The site on this amino acid ABC transporter from Desulfosporosinus sp. I2 posed a mixed chemical problem: a binder had to cover a long stretch of aromatic and aliphatic side chains while accommodating the acidic, basic and hydroxyl groups scattered among them. All structures and outcomes here were computed, with each verdict resting on a predicted interface and none on an experiment.

Target sequence: MTITPKRAESVQFSDKYFRAIQYIAMKKGSSFKVLADLKGKKVGVQLSTTGQEVVEKAGIEPRKFDTTPDAMNDLLNGGVEAVVADGPVVLWFQAQNEKAEITSVEANVDQEFYGIAMKKDNKELGGKMNASLKKLMDNGEYNNIYKKWFKRDAPKF

Starting 67-residue minibinder: QTEEELKKEMEELLKKLDEESKELGESFDDLINDDPYEKYKENGEESLIEFLIAIDIIIETLKKILQ

The predicted pose of the binder on its target:
Amino acid sequence: MTITPKRAESVQFSDKYFRAIQYIAMKKGSSFKVLADLKGKKVGVQLSTTGQEVVEKAGIEPRKFDTTPDAMNDLLNGGVEAVVADGPVVLWFQAQNEKAEITSVEANVDQEFYGIAMKKDNKELGGKMNASLKKLMDNGEYNNIYKKWFKRDAPKF
Amino acid sequence: QTEEELKKEMEELLKKLDEESKELGESFDDLINDDPYEKYKENGEESLIEFLIAIDIIIETLKKILQ
């Protein structure tokens, strides 16, 4: 669950376990680094997502797709020149298509963090969850889960 | 194809989560885990990946509590 001050009024969160940010996906050989580099380019997004919002705020009219994989396939087929979407989905798509000529970078947008949500009054569970999560991070098991899904080492955050 | 594989993984992870939750007993009822599934229902494959990663991490975290 995304950690927000508003949600924290009703629930407690564990320590963060994942960093979420928008990614810019492109064909290998492209050199896009930030959203401003996409001006005048054909950019794909999934309809009604953060990716659409940030691209439009950058002054770019995107091509809208029903799903991020559809946008990513259009990128592969030479329709759009870049896709802006949630990092987990972009990275997972790359992991499933290792031989595809795609690369990606983090977009220059605000990041979000995920935490495990729990009832606020159960402090014992909160403490146990944080201690357990720290062990998972320190002993390499978190990295093993991350590599299972993304076929790369987990970033530090 | 890929969607079917993800749905199968979802079923296995939810079964494992249920097993770990029974070992935690009443403390598991204080765990709140509904958001990724609602996103999956609205956004399809994008939310499914985020849901599966979250559940996989939660399961391994719960296992550490029980050790």
């Amino acid at each position: 669950m995304t950690i927000t001050p508003k949600r924290a009024e009703s629930v407690q969160f564990s320590d963060k376990y994942f960093r979420a940010i928008q990614y810019i996906a492109m064909k290998k050989g492209s050199s896009f680094k930030v959203l401003a580099d996409l001006k005048g380019k054909k950019v794909g997004v999934q309809l009604s997502t953060t990716g659409q919002e940030v691209v439009e705020k950058a002054g770019i009219e995107p091509r809208k797709f029903d799903t991020t994989p559809d946008a990513m396939n259009d990128l592969l087929n030479g329709g759009v020149e870049a896709v802006v979407a949630d990092g987990p989905v972009v990275l997972w798509f790359q992991a499933q298509n290792e031989k595809a000529e795609i690369t990606s970078v983090e977009a220059n947008v605000d990041q979000e963090f995920y935490g495990i949500a729990m009832k606020k009054d159960n402090k014992e569970l909160g403490g146990k969850m944080n201690a357990s999560l720290k062990k998972l991070m320190d002993n390499g098991e978190y990295n093993n889960i991350y590599k299972k899904w993304f076929k790369r080492d987990a970033p530090k955050f | 194809q890929t969607e079917e594989e993800l749905k199968k993984e979802m079923e296995e992870l939810l079964k494992k989560l249920d097993e770990e939750s029974k070992e935690l007993g009443e403390s598991f009822d204080d765990l709140i885990n509904d958001d990724p599934y609602e996103k999956y229902k609205e956004n399809g494959e994008e939310s499914l990946i985020e849901f599966l990663i979250a559940i996989d991490i939660i399961i391994e975290t719960l296992k550490k509590i029980l050790q």

The binder's third helix lay along the target from W92, past F18, W149 and Y17, to M129. Its first helix reached the same tryptophans, while a loop and the second helix met target K119 and R7. Each candidate was made from, and compared with, the best design so far, called the parent sequence.

## Candidate 1: L52F/I57Y

With L52F/I57Y, predicted affinity was much lower. In the binder's third helix, L52 had rested against target W149, and I57 against target Y17, Y142 and I145. The mutant could not be placed reliably on the target. The larger rings may have crowded the interface, but neither was tested alone.

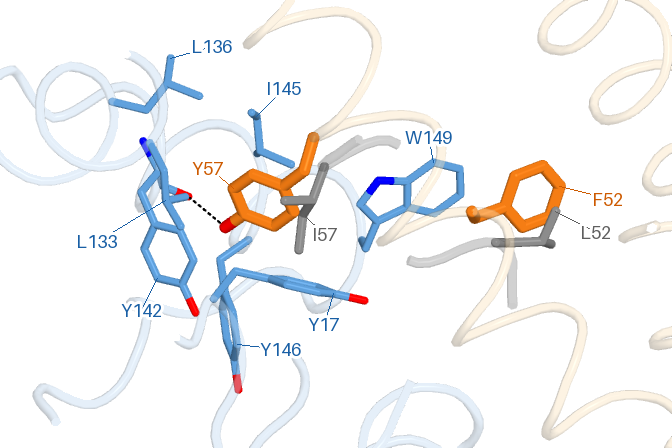
L52F/I57Y, with old side chains gray, new ones orange and target residues blue, including Y17, Y142, I145 and W149. Only one of the repeated predictions is pictured each time, with dashes for its possible hydrogen bonds; a bond that most other predictions lack is treated as absent in the text.

## Candidate 2: P36A

P36A was predicted to stabilize the complex greatly and was carried forward. In the second helix, proline had made no consistent target contact, and alanine only grazed target Y114. Binder I49 gained target W149 and F150, although binder D30 lost its bonds to target K119. Removing proline restores a backbone amide hydrogen and relaxes local geometry, which perhaps let the binder settle differently.

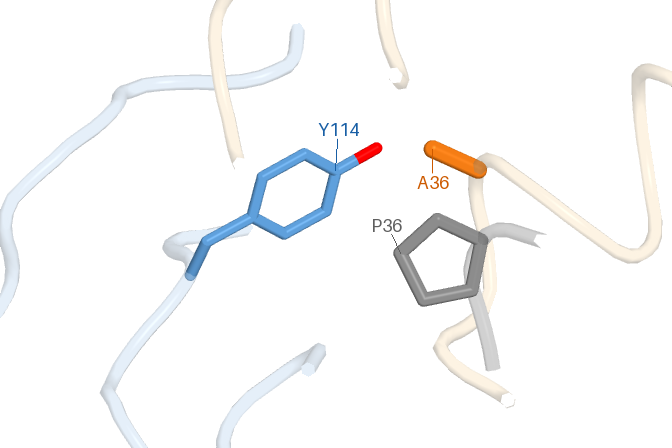
P36A beside target Y114.

## Candidate 3: E26V/I32S

Predicted binding was reduced by E26V/I32S, both in the binder's loop. Position 26 traded a glancing contact with target K119 for packing against L125. Binder I32, though in contact at the start, had no persistent target partner in this parent sequence, nor did serine. Binder I58 lost target Y17, but the cause of the decline was unclear.

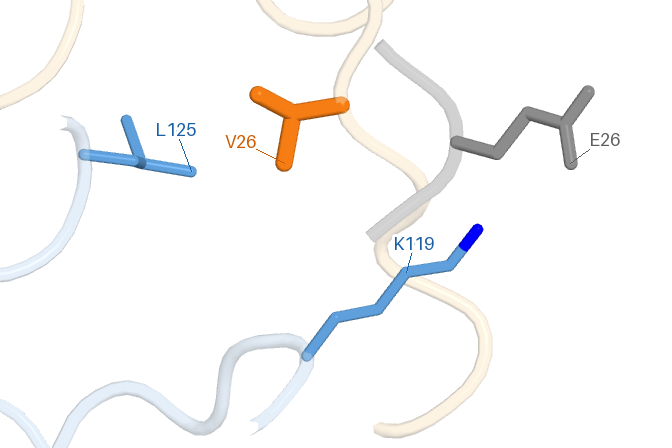
E26V with target K119 and L125.

## Candidate 4: I49V/I53F

I49V/I53F gave higher predicted affinity, and both mutations entered the parent sequence. On the third helix, V49 kept isoleucine's contacts with target W92, W149 and F150. F53 retained target F18, Y146, W149 and F150 and added Y142 and I145. The phenyl ring plausibly filled this aromatic pocket more completely, although its contribution was not separated from valine's.

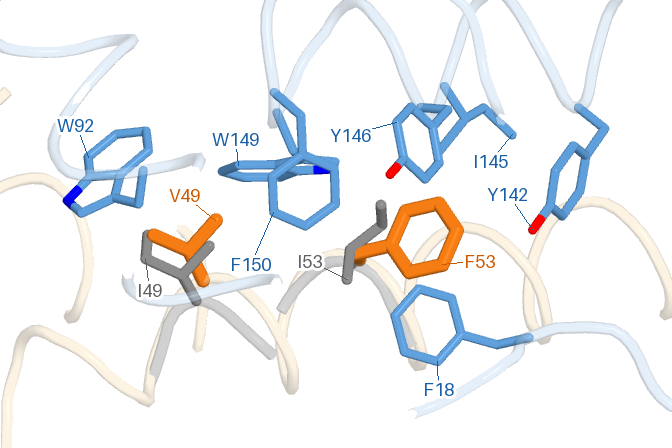
I49V/I53F among target F18, W92, Y142, I145, Y146, W149 and F150.

## Candidate 5: D35N

D35N was expected to reduce affinity. From the second helix, aspartate had formed a salt bridge with target R7 and hydrogen bonds with target T2, whereas asparagine held no lasting contact. Because the two side chains are nearly the same size, the result suggested that the negative charge mattered.

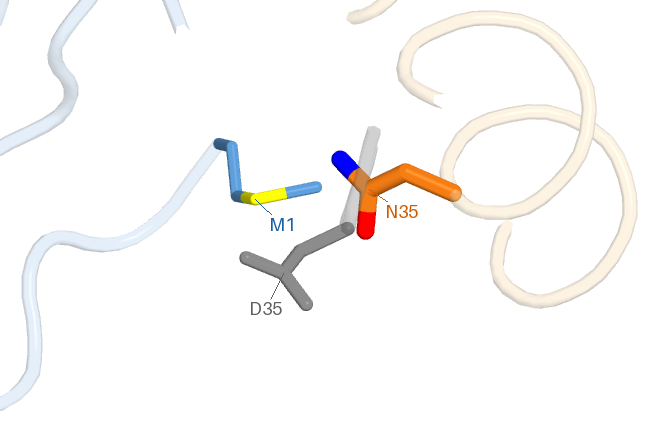
D35N near target M1, with the old binder superimposed on the new pose.

## Candidate 6: N33V

The loop mutation N33V lowered predicted affinity. Asparagine had only brushed target M1, and valine found no regular partner. Binder E26 also lost its hydrogen bond to the backbone of target K119. The direct contacts explained little, though branched valine may have suited the loop's shape less well.

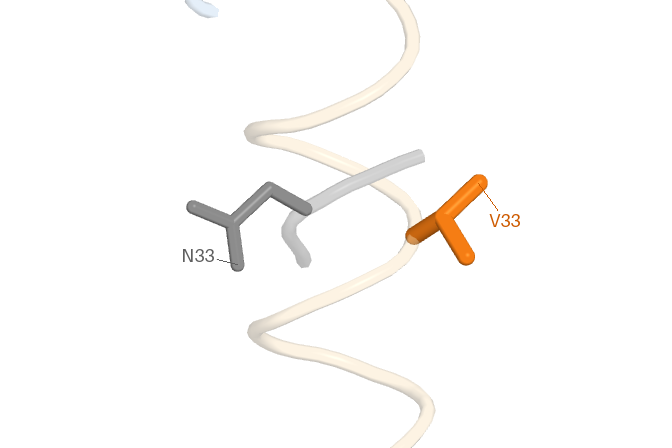
N33V, with the old binder overlaid on the new pose and no target residue near enough to draw.

## Candidate 7: D35N/D56E

Together, D35N/D56E were predicted to destabilize the complex. Binder N35 hydrogen-bonded to target T2 and R7 but could not form the salt bridge. On the third helix, E56 preserved aspartate's salt bridge to target K148 and hydrogen bond to W149. D35N, already unfavorable alone, was the likelier cause.

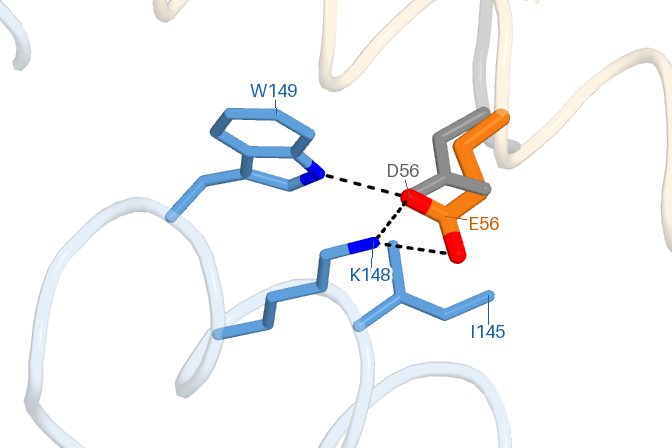
D56E with target I145, K148 and W149.

## Candidate 8: D35N/T61A

For D35N/T61A, predicted binding was reduced. The salt bridge to target R7 disappeared again. In the third helix, T61 had nestled among target I116, M129, S132 and L133, while alanine kept only the backbone hydrogen bond to S132. The smaller side chain probably left a gap, but its cost could not be separated from that of D35N.

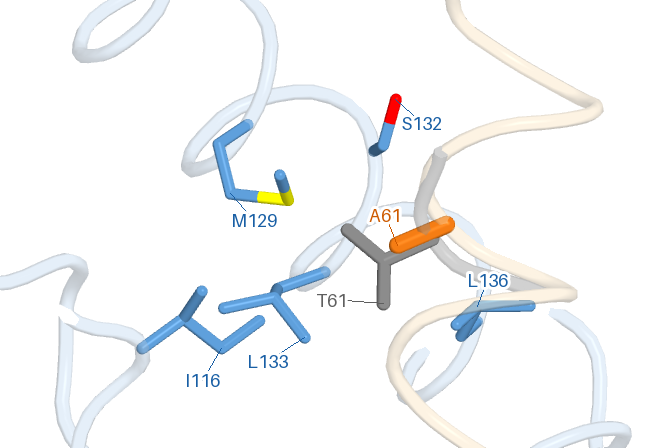
T61A among target I116, M129, S132, L133 and L136.

## Candidate 9: L6K/E60D

Predicted affinity was lower with L6K/E60D. In the first helix, leucine had packed against target W92, which lysine scarcely reached. In the third, the shorter D60 kept target I145 but lost L136, and remained near the like charge of target E141. Either loss of nonpolar contact could have contributed.

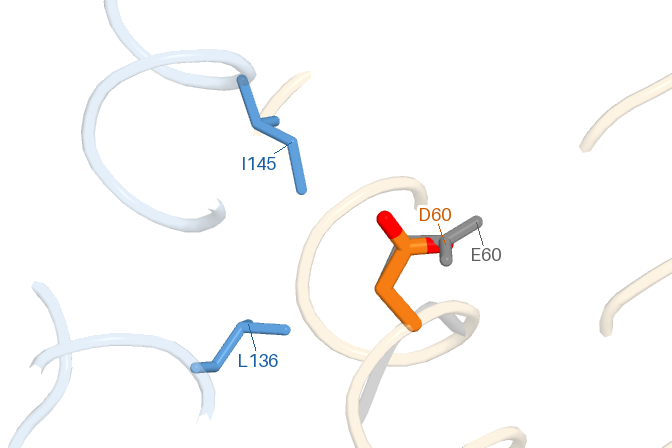
E60D beside target L136 and I145.

## Candidate 10: L31K/E50F

L31K/E50F was expected to reduce affinity. Loop position 31 shifted from faint contacts with target I116 and A117 to a faint one with M1. On the third helix, F50 gained target F18 and removed a like-charge pairing with D86, but gave up the hydrogen bond to Y114. That bond or the loop leucine may have mattered more than the apparent gains.

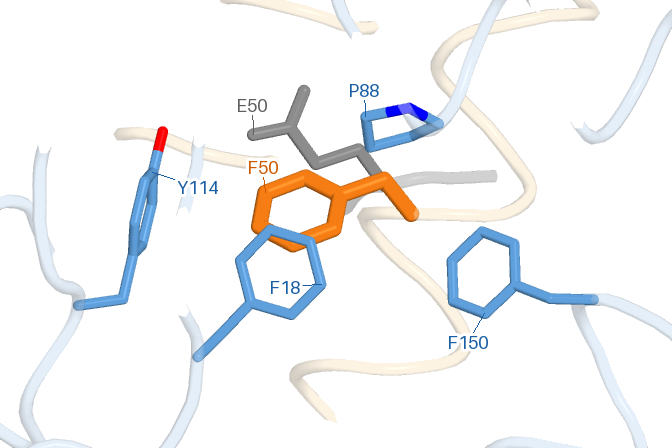
E50F with target F18, P88, Y114 and F150.

## Candidate 11: G25D/F53R

G25D/F53R was predicted to destabilize the complex severely. The binder's loop glycine had only skimmed target K119, whereas F53 had occupied the aromatic pocket. No dependable binding arrangement emerged for the mutant. Burying arginine's charge would probably be costly, although losing glycine's flexibility could also have contributed.

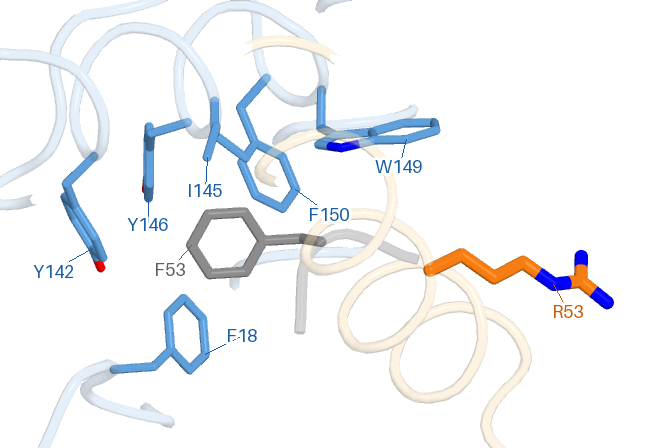
F53R overlaid on the earlier design's pose, among target F18, Y142, I145, Y146, W149 and F150.

## Candidate 12: L24E/F53W

Predicted affinity was far lower for L24E/F53W. In the first helix, E24 pressed against target L125, which leucine had only grazed. W53 stayed in the pocket but lost target I145, while binder V49 lost target F150 and binder I57 lost target L136. An oversized indole might have displaced the helix, or glutamate might have suited its nonpolar neighbor poorly.

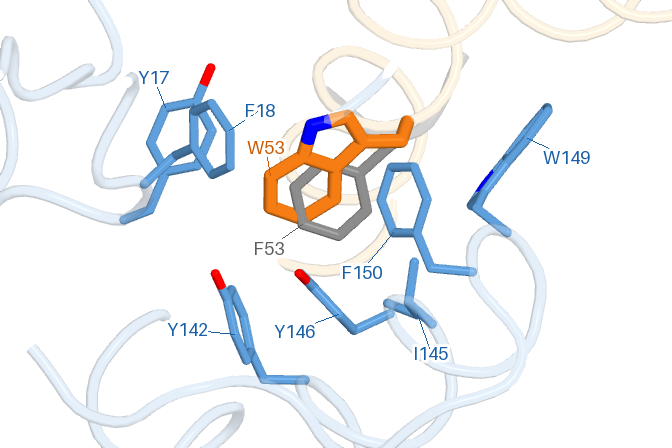
F53W among target Y17, F18, Y142, I145, Y146, W149 and F150.

## Candidate 13: Q1H/V49L

Q1H/V49L reduced predicted binding. At the binder's N terminus, histidine kept target W92 but lacked the backbone hydrogen bond to Q96. Binder L49 also kept W92 while losing target W149 and F150. Valine and isoleucine had both reached those rings, suggesting that branching near the backbone fitted here, though V49L was not isolated.

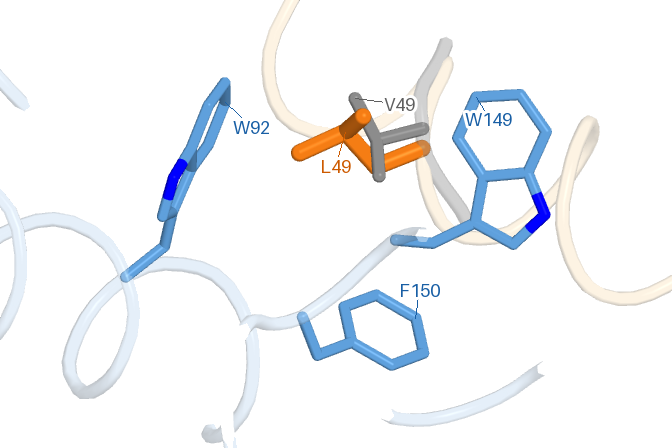
V49L with target W92, W149 and F150.

## Candidate 14: E26V/A54S

E26V/A54S was expected to enhance affinity and became the parent sequence. In the loop, V26 kept target L125 while giving up glutamate's contacts with target K119, which now formed a salt bridge with binder D30. On the third helix, S54 lay against target Y17 as alanine had, and binder F53 gained that ring too. Small rearrangements may explain the gain, but neither mutation could be credited alone.

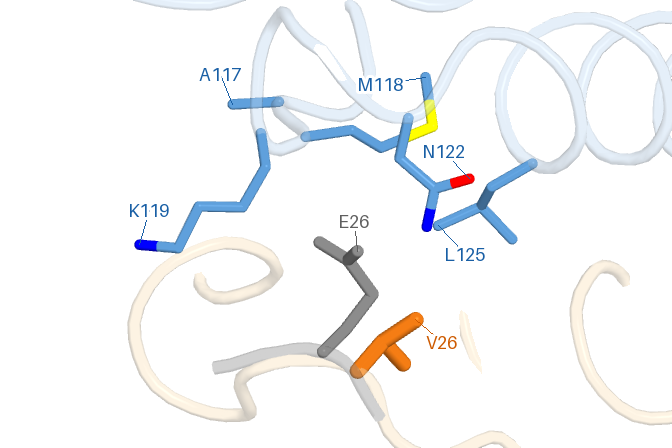
E26V near target A117, M118, K119, N122 and L125.

## Candidate 15: I32S

On its own, I32S lowered predicted affinity. Neither loop residue touched the target consistently, so contacts offered no explanation. Isoleucine may have supported the binder's own structure. The result also made I32S a plausible source of the decline in candidate 3.

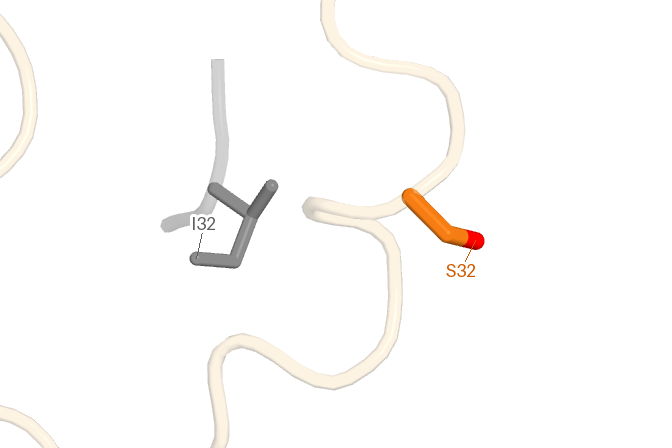
I32S, with the old binder superimposed on the new pose and no target residue close enough to show.

## Candidate 16: D35N/L52T

Predicted binding was sharply reduced with D35N/L52T. Binder N35 lost target T2 and held only a hydrogen bond to R7, while binder N33 lost target M1, Y17 and Y114. T52 still touched target W149, as leucine had. The drop exceeded that of D35N alone, hinting that a small polar residue suited position 52 poorly, though the parent sequences differed.

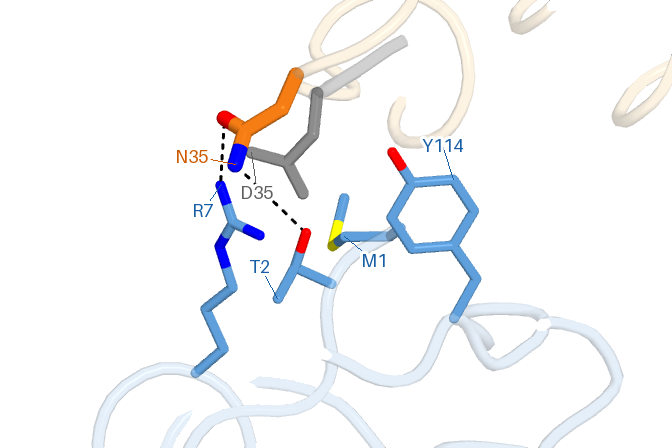
D35N with target M1, T2, R7 and Y114.

## Candidate 17: I32S/E46D

I32S/E46D was predicted to destabilize the complex. Loop position 32 again lacked a stable target partner. On the third helix, the shorter D46 kept target P69 but no longer reached V89, and binder D30 and N33 lost polar contacts. Since I32S was unfavorable alone, the effect of E46D remained uncertain.

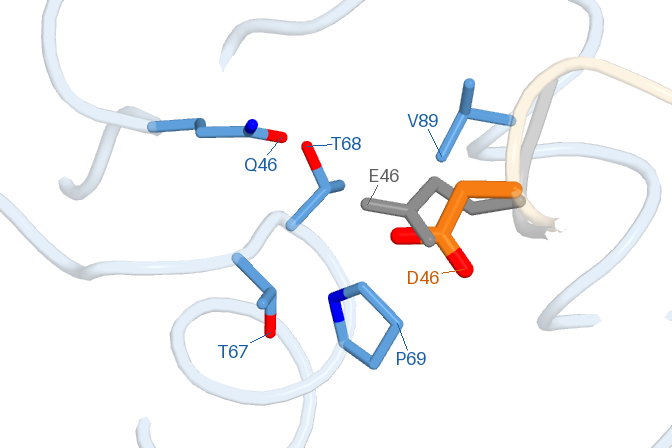
E46D near target Q46, T67, T68, P69 and V89.

## Candidate 18: K39P

K39P gave much lower predicted affinity. Lysine in the second helix had hydrogen-bonded to target Y114, whereas proline made no sustained contact. Binder D30 lost its salt bridge to target K119, and binder N33 its hydrogen bonds to target M1 and Y17. Proline probably distorted the helix and unsettled the preceding loop.

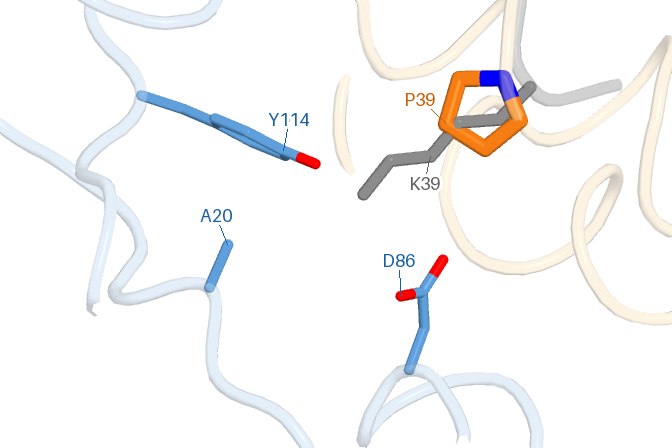
K39P with target A20, D86 and Y114.

## Candidate 19: D56E

D56E alone left predicted binding essentially unchanged, and the parent sequence was retained. Both acids packed against target I145, paired with K148 and hydrogen-bonded to W149. The site apparently tolerated the extra methylene, supporting D35N as the liability in candidate 7.

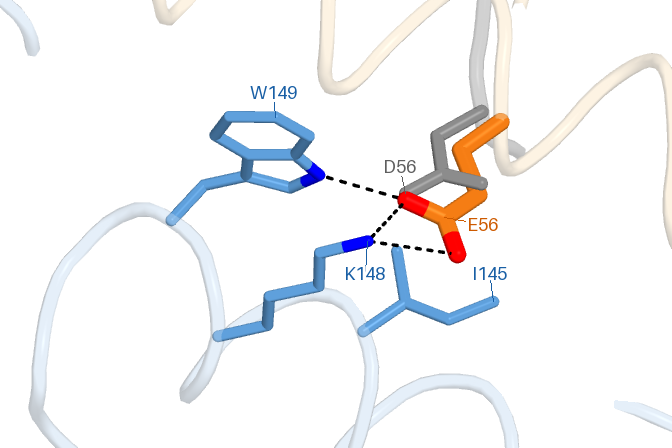
D56E beside target I145, K148 and W149.

## The resulting design

The best design overall was candidate 14, carrying E26V/P36A/I49V/I53F/A54S relative to the start. Its predicted affinity was much higher than the starting design's, and its interface was modelled with confidence.

Final sequence: QTEEELKKEMEELLKKLDEESKELGVSFDDLINDDAYEKYKENGEESLVEFLFSIDIIIETLKKILQ

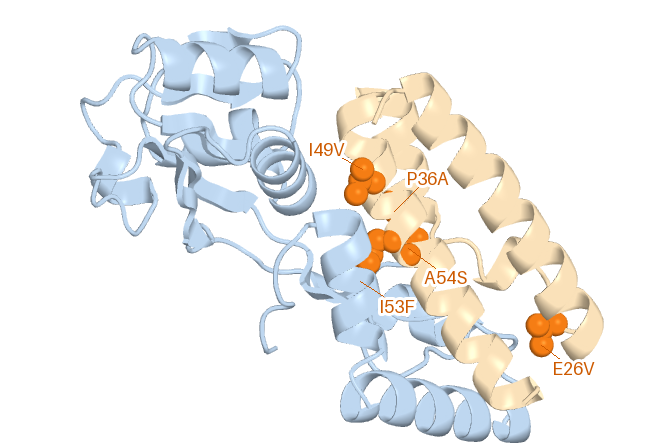
The whole final complex, with the target pale blue, the binder pale orange and side chains that differ from the start as orange spheres.

## What the predictions favored

The predictions favored a third helix with a closely fitted nonpolar face. Phenylalanine at binder position 53, introduced with valine at 49, occupied the aromatic region around target F18, Y146, W149 and F150. Binder L6 and L52 covered the target's tryptophans, while I57 and T61 extended the packing toward target Y17 and M129. Arginine or tryptophan at 53, leucine at 49, aromatic rings at 52 and 57, and threonine at 52 all appeared in disfavored candidates, though always within paired mutations.

Among polar contacts, the predictions favored aspartate at binder position 35, facing target R7 and T2, and lysine at 39, facing target Y114. Either acid served at 56, opposite target K148. Valine at 26 and serine at 54 were favored as a pair. Single mutations argued for keeping binder I32 and N33, even where direct contacts were sparse, and most strongly for avoiding proline at positions 36 and 39 of the second helix.